The target is carbon monoxide dehydrogenase, or possibly one domain of it.

Target sequence: MWTLLQDIPKVATCIPNAEITEVVDPATYRAKVAVKVGPVSVSYKATIRVERMDDAEHVAAFGVQGDETRGRGGVRAKVTSQAFAEGDCTRVDLNADAQISGIIASVGGRLIESVAKKTIAEFAANLTKLLT

Starting binder sequence: PSPSSSSAALIFALNIISIGLLIGMGGSFSVRILIPDDAKGMAARLEEFAEQILRAWRRRRRREEEEEQ

Folding the sequences together gives this model.
Amino acid sequence: MWTLLQDIPKVATCIPNAEITEVVDPATYRAKVAVKVGPVSVSYKATIRVERMDDAEHVAAFGVQGDETRGRGGVRAKVTSQAFAEGDCTRVDLNADAQISGIIASVGGRLIESVAKKTIAEFAANLTKLLT
Amino acid sequence: PSPSSSSAALIFALNIISIGLLIGMGGSFSVRILIPDDAKGMAARLEEFAEQILRAWRRRRRREEEEEQ
Repeated sequence: MWTLLQDIPKVATCIPNAEITEVVDPATYRAKVAVKVGPVSVSYKATIRVERMDDAEHVAAFGVQGDETRGRGGVRAKVTSQAFAEGDCTRVDLNADAQISGIIASVGGRLIESVAKKTIAEFAANLTKLLT
Repeated sequence: PSPSSSSAALIFALNIISIGLLIGMGGSFSVRILIPDDAKGMAARLEEFAEQILRAWRRRRRREEEEEQ
């Protein structure tokens, strides 16, 4: 449990557009996320809460609430996952729900997808280095 | 047998990846993936996991466009 909480800043360093700005407590983190989508640049101040970390059931749940720094929108997300042992493998069932409003929601989907693909590739590469 | 501490870190990493994707995408989705316990297999699956989320997002966006027409 606490090992996972210690790893949050480490995993966050893999995210190229984000920075943890404050560790409020072991289950509450503040972050700044800056995203440029085409000609639009937005930044969010986000609070990340570890809402559930159940080692017995292997459940993890995170809540994210972010507000655009100029008051032009927000994001709320909830991500839950559960792990099941299946022999030498682990099955992970993940559910996510996000509500995005404001300027990011009005940007074209093609631009968002392009940025997301690039961001995910960089994140995966950085995370792979941490795990190997 | 219970997942190890490495499995718990993996669940956490998967949640962080999902949060990053959701910042760029609205809506809801579900993903189910098998991840082997070794480090090399785990790393390869994380890349596939990210692609699965993107694929689900594209499929959902296409459905929403059809409903608008």

All structures and outcomes described here are computed predictions, and none has been measured.

The first mutant carries Ala13Gly, in the binder's first helix, where alanine grazes target Phe123 and Leu127. Predicted binding stays where it was, and the starting design remains the parent, the best design so far. Glycine lies loosely against target Val11 and Phe123, so the lost methyl group probably contributes little.

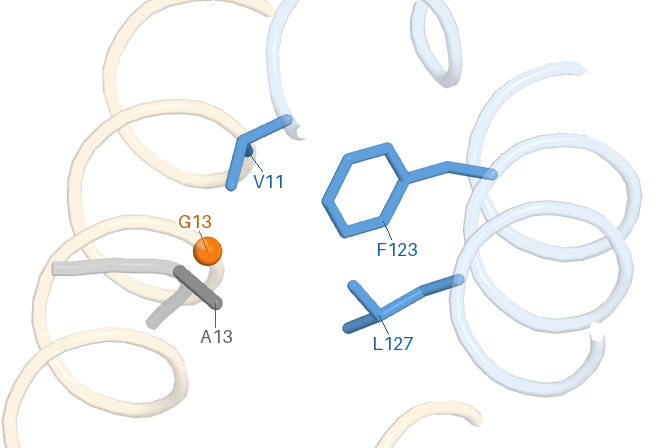
Ala13Gly beside target Val11, Phe123 and Leu127, with the old side chain in gray, the new one in orange and target residues in blue. Dashes in these pictures mark polar contacts in a single prediction; the discussion ignores those that don't recur across predictions.

The next mutant combines Ala8Gln and Ile17Leu in the first helix with Ser28Thr in the binder's strand. Ala8 has no stable partner, Ile17 rests on target Phe123, and Ser28 skims target Ala96 and Asp97. The set yields a binder predicted to grip about as firmly as the parent, and is not kept. Gln8 meets target Trp2, Leu17 adds target Ile120, and Thr28 hydrogen-bonds to target Asp97. Binder Phe12 leaves target Ile8 and Val11, which may offset these gains.

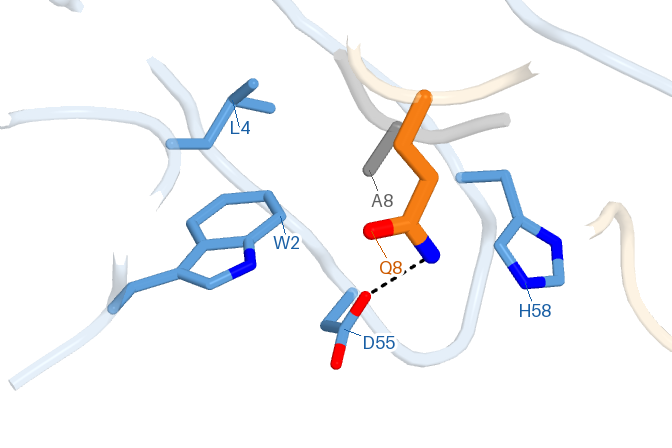
Ala8Gln with target Trp2, Leu4, Asp55 and His58.

Ala9Arg, Ile23Phe and Met42Ile come together. In the first helix, Ala9 brushes target Leu4 and Ile23 brushes target Ile100 and Ile104; in the second, Met42 lies against target Leu131. The set outperforms the parent in the prediction and becomes the new parent. Arg9 forms a salt bridge with target Asp7, and both it and Ile42 touch target Leu131. Phe23 settles among target Val33, Tyr44, Ala46, Val64 and Val75. Filling this hydrophobic pocket is a plausible source of the gain, although no edit is tested alone.

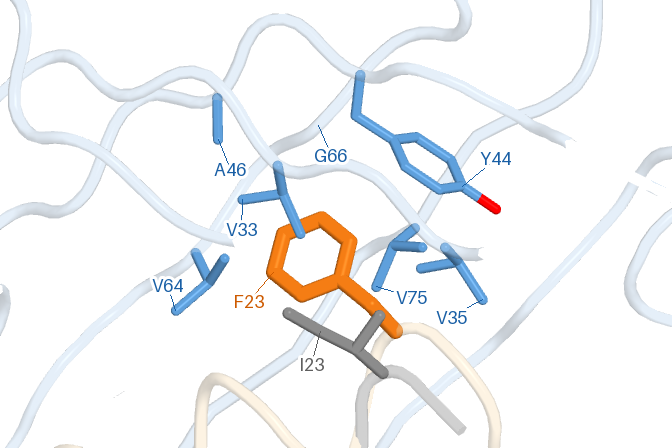
Ile23Phe among target Val33, Val35, Tyr44, Ala46, Val64, Gly66 and Val75.

Ile35Leu changes a strand residue whose backbone pairs with target Thr90. It comes with Ala43Met and Phe49Tyr in the second helix, where Ala43 grazes target Thr128 and Phe49 contacts target Leu94. With these edits, the parent is expected to remain the better binder, and it is retained. The mutant cannot be placed reliably on the target, so no contacts are available to explain the loss.

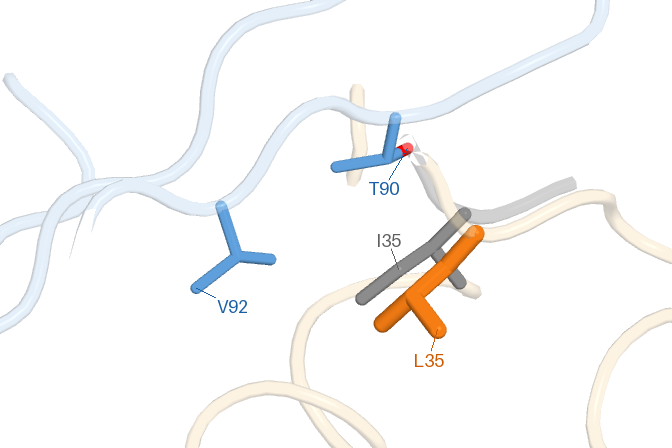
Ile35Leu with target Thr90 and Val92.

Met25Leu alters the loop after the first helix, where methionine touches target Ile112. The mutant behaves in the model as the parent's equivalent and is set aside. Leucine touches target Ala116 instead, apparently trading one hydrophobic contact for another.

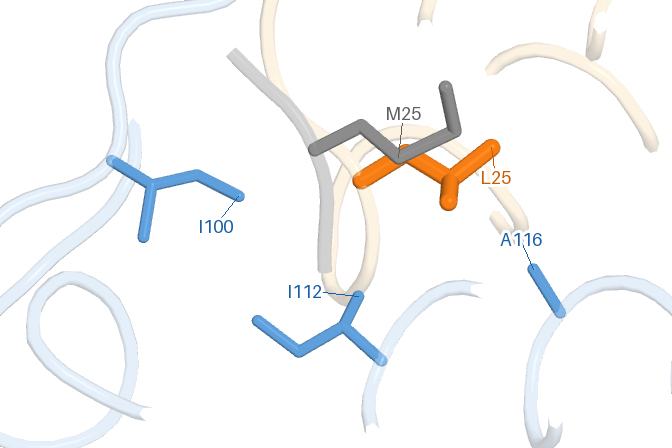
Met25Leu near target Ile100, Ile112 and Ala116.

Phe29Trp enlarges a strand residue that lies against target Ala96 and pairs with its backbone. The mutant is predicted to bind about as well, so the parent stands. Tryptophan keeps these interactions and reaches target Leu94, while binder Ser18 loses target Val79. The larger ring seems to fit without net benefit.

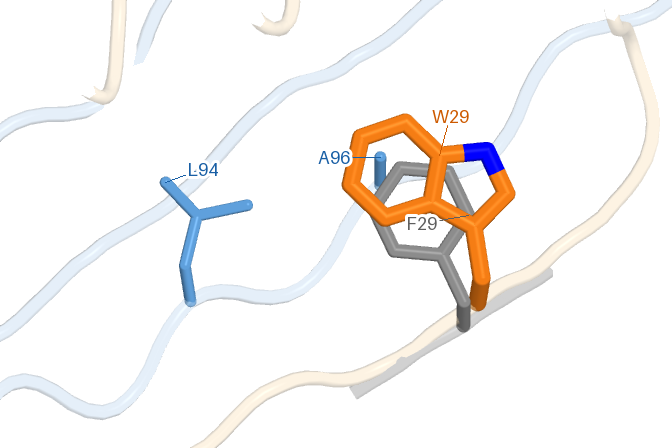
Phe29Trp with target Leu94 and Ala96.

Leu10Met replaces a first-helix residue in marginal contact with target Leu127. Here, computed binding is essentially unchanged, and the edit is dropped. Methionine finds no lasting partner, suggesting that this position is peripheral.

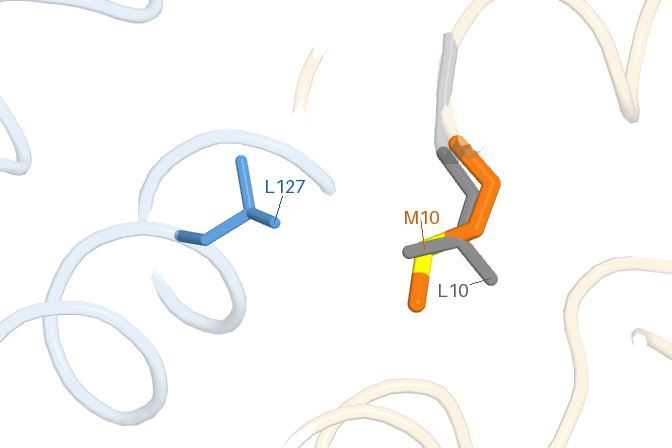
Leu10Met near target Leu127.

The next mutant joins Leu22Ser and Gly24Leu, late in the first helix, with Asp37Asn in the loop after the strand. Leu22 contacts target Ala96 and Ala98, and Gly24 skims target Ile100 and Ile112. Asp37 hydrogen-bonds to target Asp88 and Thr90 and touches Cys89. The resulting binder is predicted to grip far more firmly and becomes the parent. Ser22 makes only light contacts, while Leu24 lies against target Val115 and Ala116. Asn37 keeps the old interactions and adds a hydrogen bond to the backbone of target Asp88. Binder Arg9 loses its salt bridge. The added hydrophobic surface and the removal of a negative charge beside target Asp88 could both help, but their shares cannot be separated.

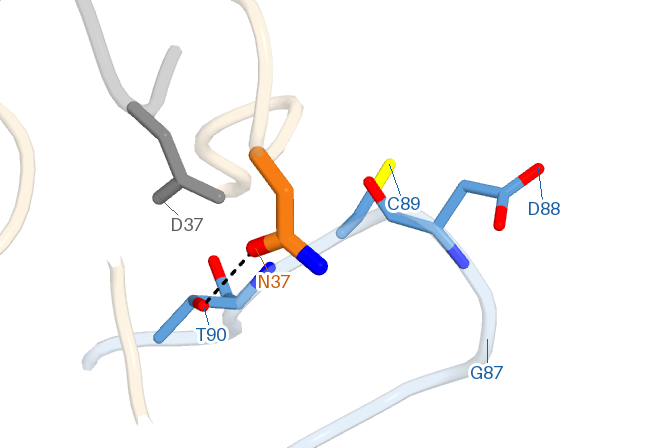
Asp37Asn with target Gly87, Asp88, Cys89 and Thr90.

Ser28Asp is combined with Arg58Pro and Arg61Leu in the second helix. Ser28 hydrogen-bonds to target Asp97, both arginines form salt bridges with target Glu113, and Arg61 also touches target Gly109 and Arg110. The set underperforms the parent in the prediction and is discarded. Pro58 and Leu61 have no stable target contacts, and Asp28 touches target Asp97 without the hydrogen bond. Lost salt bridges, adjacent negative charges and a proline within a helix are all possible causes.

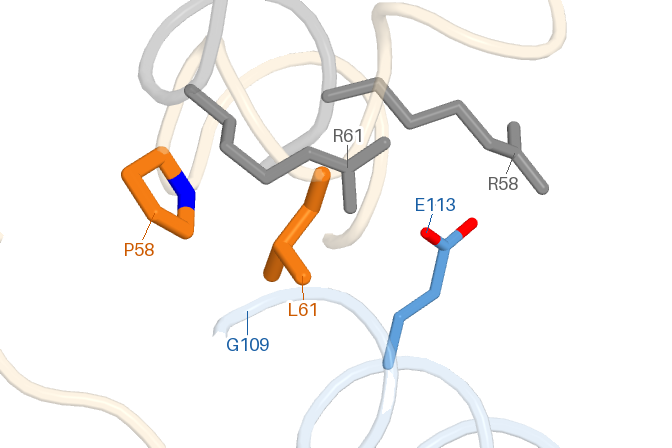
Arg61Leu and Arg58Pro near target Gly109 and Glu113, with the old binder superimposed on the new pose.

Val31Trp falls mid-strand, where valine pairs with the backbone of target Leu94. If this edit is made, the parent is expected to be by far the better binder, so valine stays. Tryptophan preserves the pairing and contacts target Leu94 and Ala96, but binder Ser18 loses target Leu94 and binder Met25 loses target Ala116. The bulky ring probably crowds its neighbors out of position.

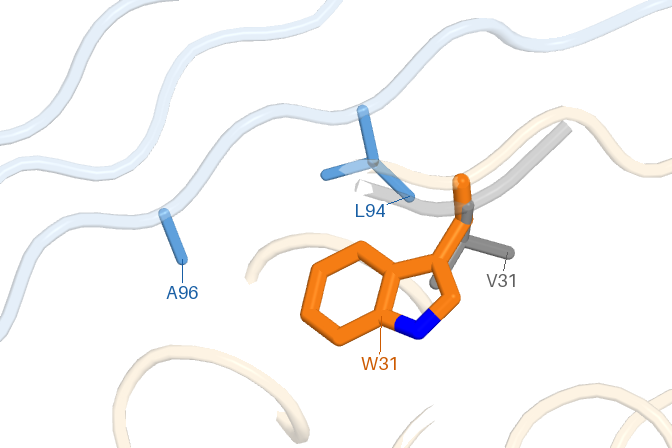
Val31Trp with target Leu94 and Ala96.

Arg32Phe and Ile33Ser, both in the strand, come with Arg58Phe. Arg32 forms a salt bridge with target Asp93 while lying against target Arg91, Ile33 pairs with the backbone of target Val92, and Arg58 bridges to target Glu113. The mutant behaves in the model as a severely compromised binder and is rejected. The phenylalanines touch the same acidic residues but cannot complement their charge. Ser33 keeps the backbone pairing, though losing a branched hydrophobic side chain may also destabilize the strand.

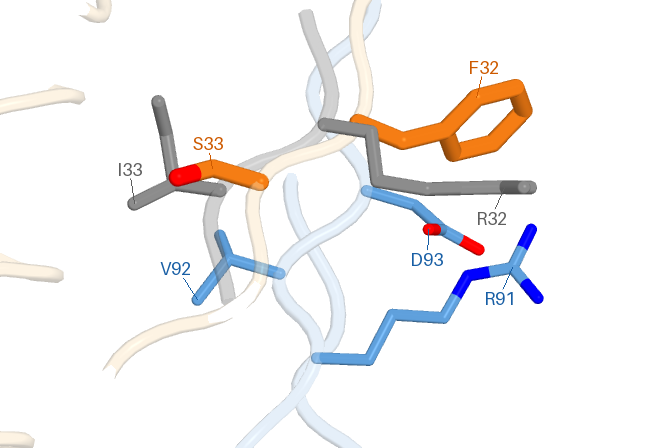
Arg32Phe and Ile33Ser opposite target Arg91, Val92 and Asp93.

Leu46Ala shortens a second-helix residue that rests on target Phe123 and Ala124. The mutant is predicted to bind worse and is not kept. Alanine only grazes target Leu127, likely leaving a gap against this hydrophobic face of the target helix.

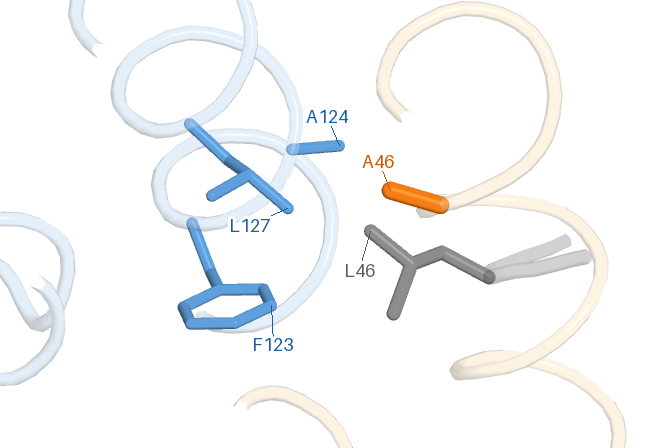
Leu46Ala with target Phe123, Ala124 and Leu127.

Arg32Ala changes only the strand arginine that contacts target Arg91 and Asp93. In this case, computed binding gets worse, and the parent is retained. Alanine scarcely reaches target Val92 and Asp93. Together with the Phe32 mutant, this suggests that the salt bridge is worth keeping despite the nearby positive charge of target Arg91.

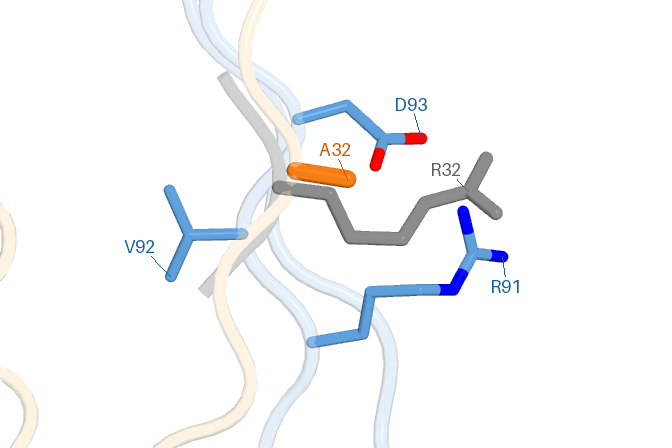
Arg32Ala opposite target Arg91, Val92 and Asp93.

Pro3Val lies near the binder's N-terminus, where proline has no consistent target contact. It yields a binder expected to grip about as firmly as the parent, and is not adopted. Valine touches target His58 and Thr90, but these contacts at the rim appear to add little.

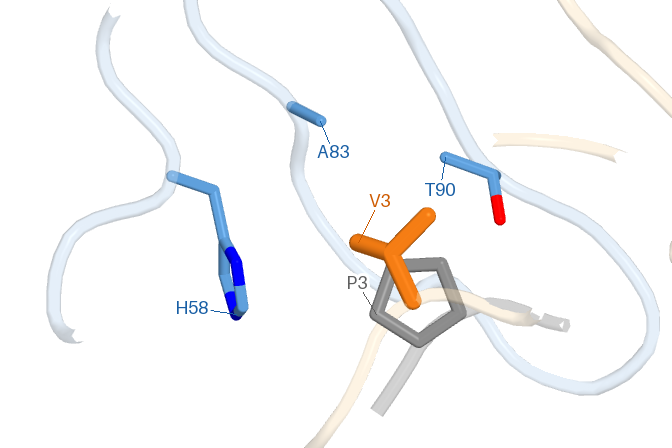
Pro3Val near target His58, Ala83 and Thr90.

Another mutant combines Arg9Tyr, Ile16Leu and Arg58Gln. In the parent, Arg9 brushes target Leu4, Ile16 in the same helix contacts target Val11 and Ile15, and Arg58 holds its salt bridge with target Glu113. The set is predicted to underperform the parent and is discarded. Tyr9 contacts target Leu4, Val11 and Leu131 and hydrogen-bonds to Asp7. However, Leu16 loses target Ile15, and Gln58 offers target Glu113 a hydrogen bond in place of the salt bridge. These losses may outweigh the tyrosine's new contacts.

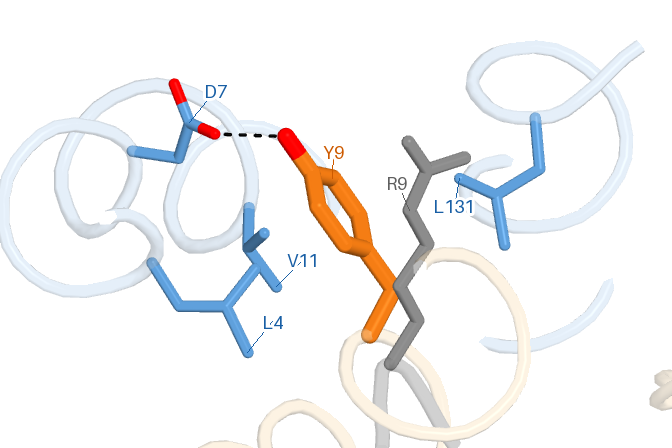
Arg9Tyr with target Leu4, Asp7, Val11 and Leu131.

Phe12Leu changes a first-helix residue that lies against target Leu4, Asp7, Ile8 and Val11. With this edit, the parent is outperformed in predicted binding, and the mutant replaces it. Leucine keeps all these partners except Val11, and binder Asn15 gains contact with target Val79. The smaller side chain may let the helix seat better, though the contacts do not clearly explain the gain.

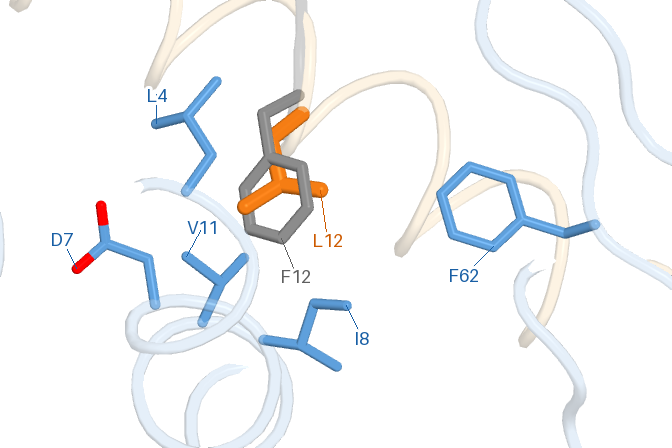
Phe12Leu with target Leu4, Asp7, Ile8, Val11 and Phe62.

This last mutant is the best design overall, with a confidently modelled interface and far better predicted binding than the start. It carries Ala9Arg, Phe12Leu, Leu22Ser, Ile23Phe, Gly24Leu, Asp37Asn and Met42Ile.

Final binder sequence: PSPSSSSARLILALNIISIGLSFLMGGSFSVRILIPNDAKGIAARLEEFAEQILRAWRRRRRREEEEEQ

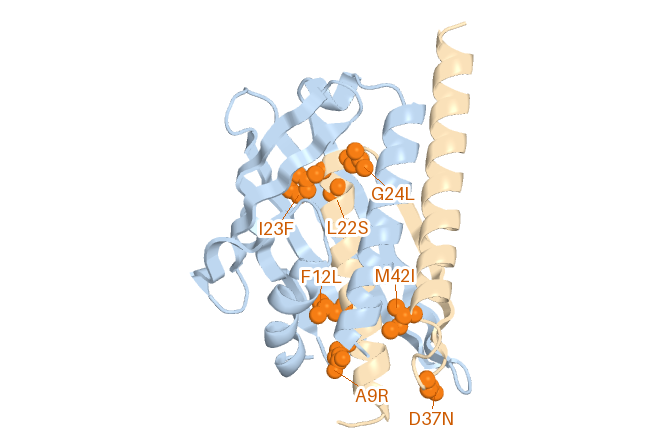
The final complex, with the target in pale blue, the binder in pale orange and side chains that differ from the start as orange spheres.

The predictions favor a binder that lays a largely hydrophobic helix between the target's sheet and helices. Leucine is preferred to phenylalanine at binder position 12. Phe23 in the pocket around target Tyr44 and Val64, and Leu24 against target Val115 and Ala116, each belong to a favored set of edits. Binder Ile16 and Ile19 add hydrophobic contact, and Asn15 hydrogen-bonds to target Ser81.

The binder also pairs its backbone, from Gly27 to Asn37, with the target segment from Ala98 to Asp88. Here the predictions favor a compact valine at 31, arginine at 32 opposite target Asp93 and, less certainly, neutral asparagine at 37. In the second helix, they favor leucine over alanine at 46, against target Phe123. Arginine at 58, facing target Glu113, also looks worth keeping: every mutant lacking it is predicted to bind worse, although each carries other edits.

The changes to avoid, on these predictions, are tryptophan's bulk at 31, truncation at 46 and loss of the salt bridges to target Asp93 and Glu113. The edits tried singly at binder positions 3, 10, 13, 25 and 29 make little computed difference, even where they add contacts.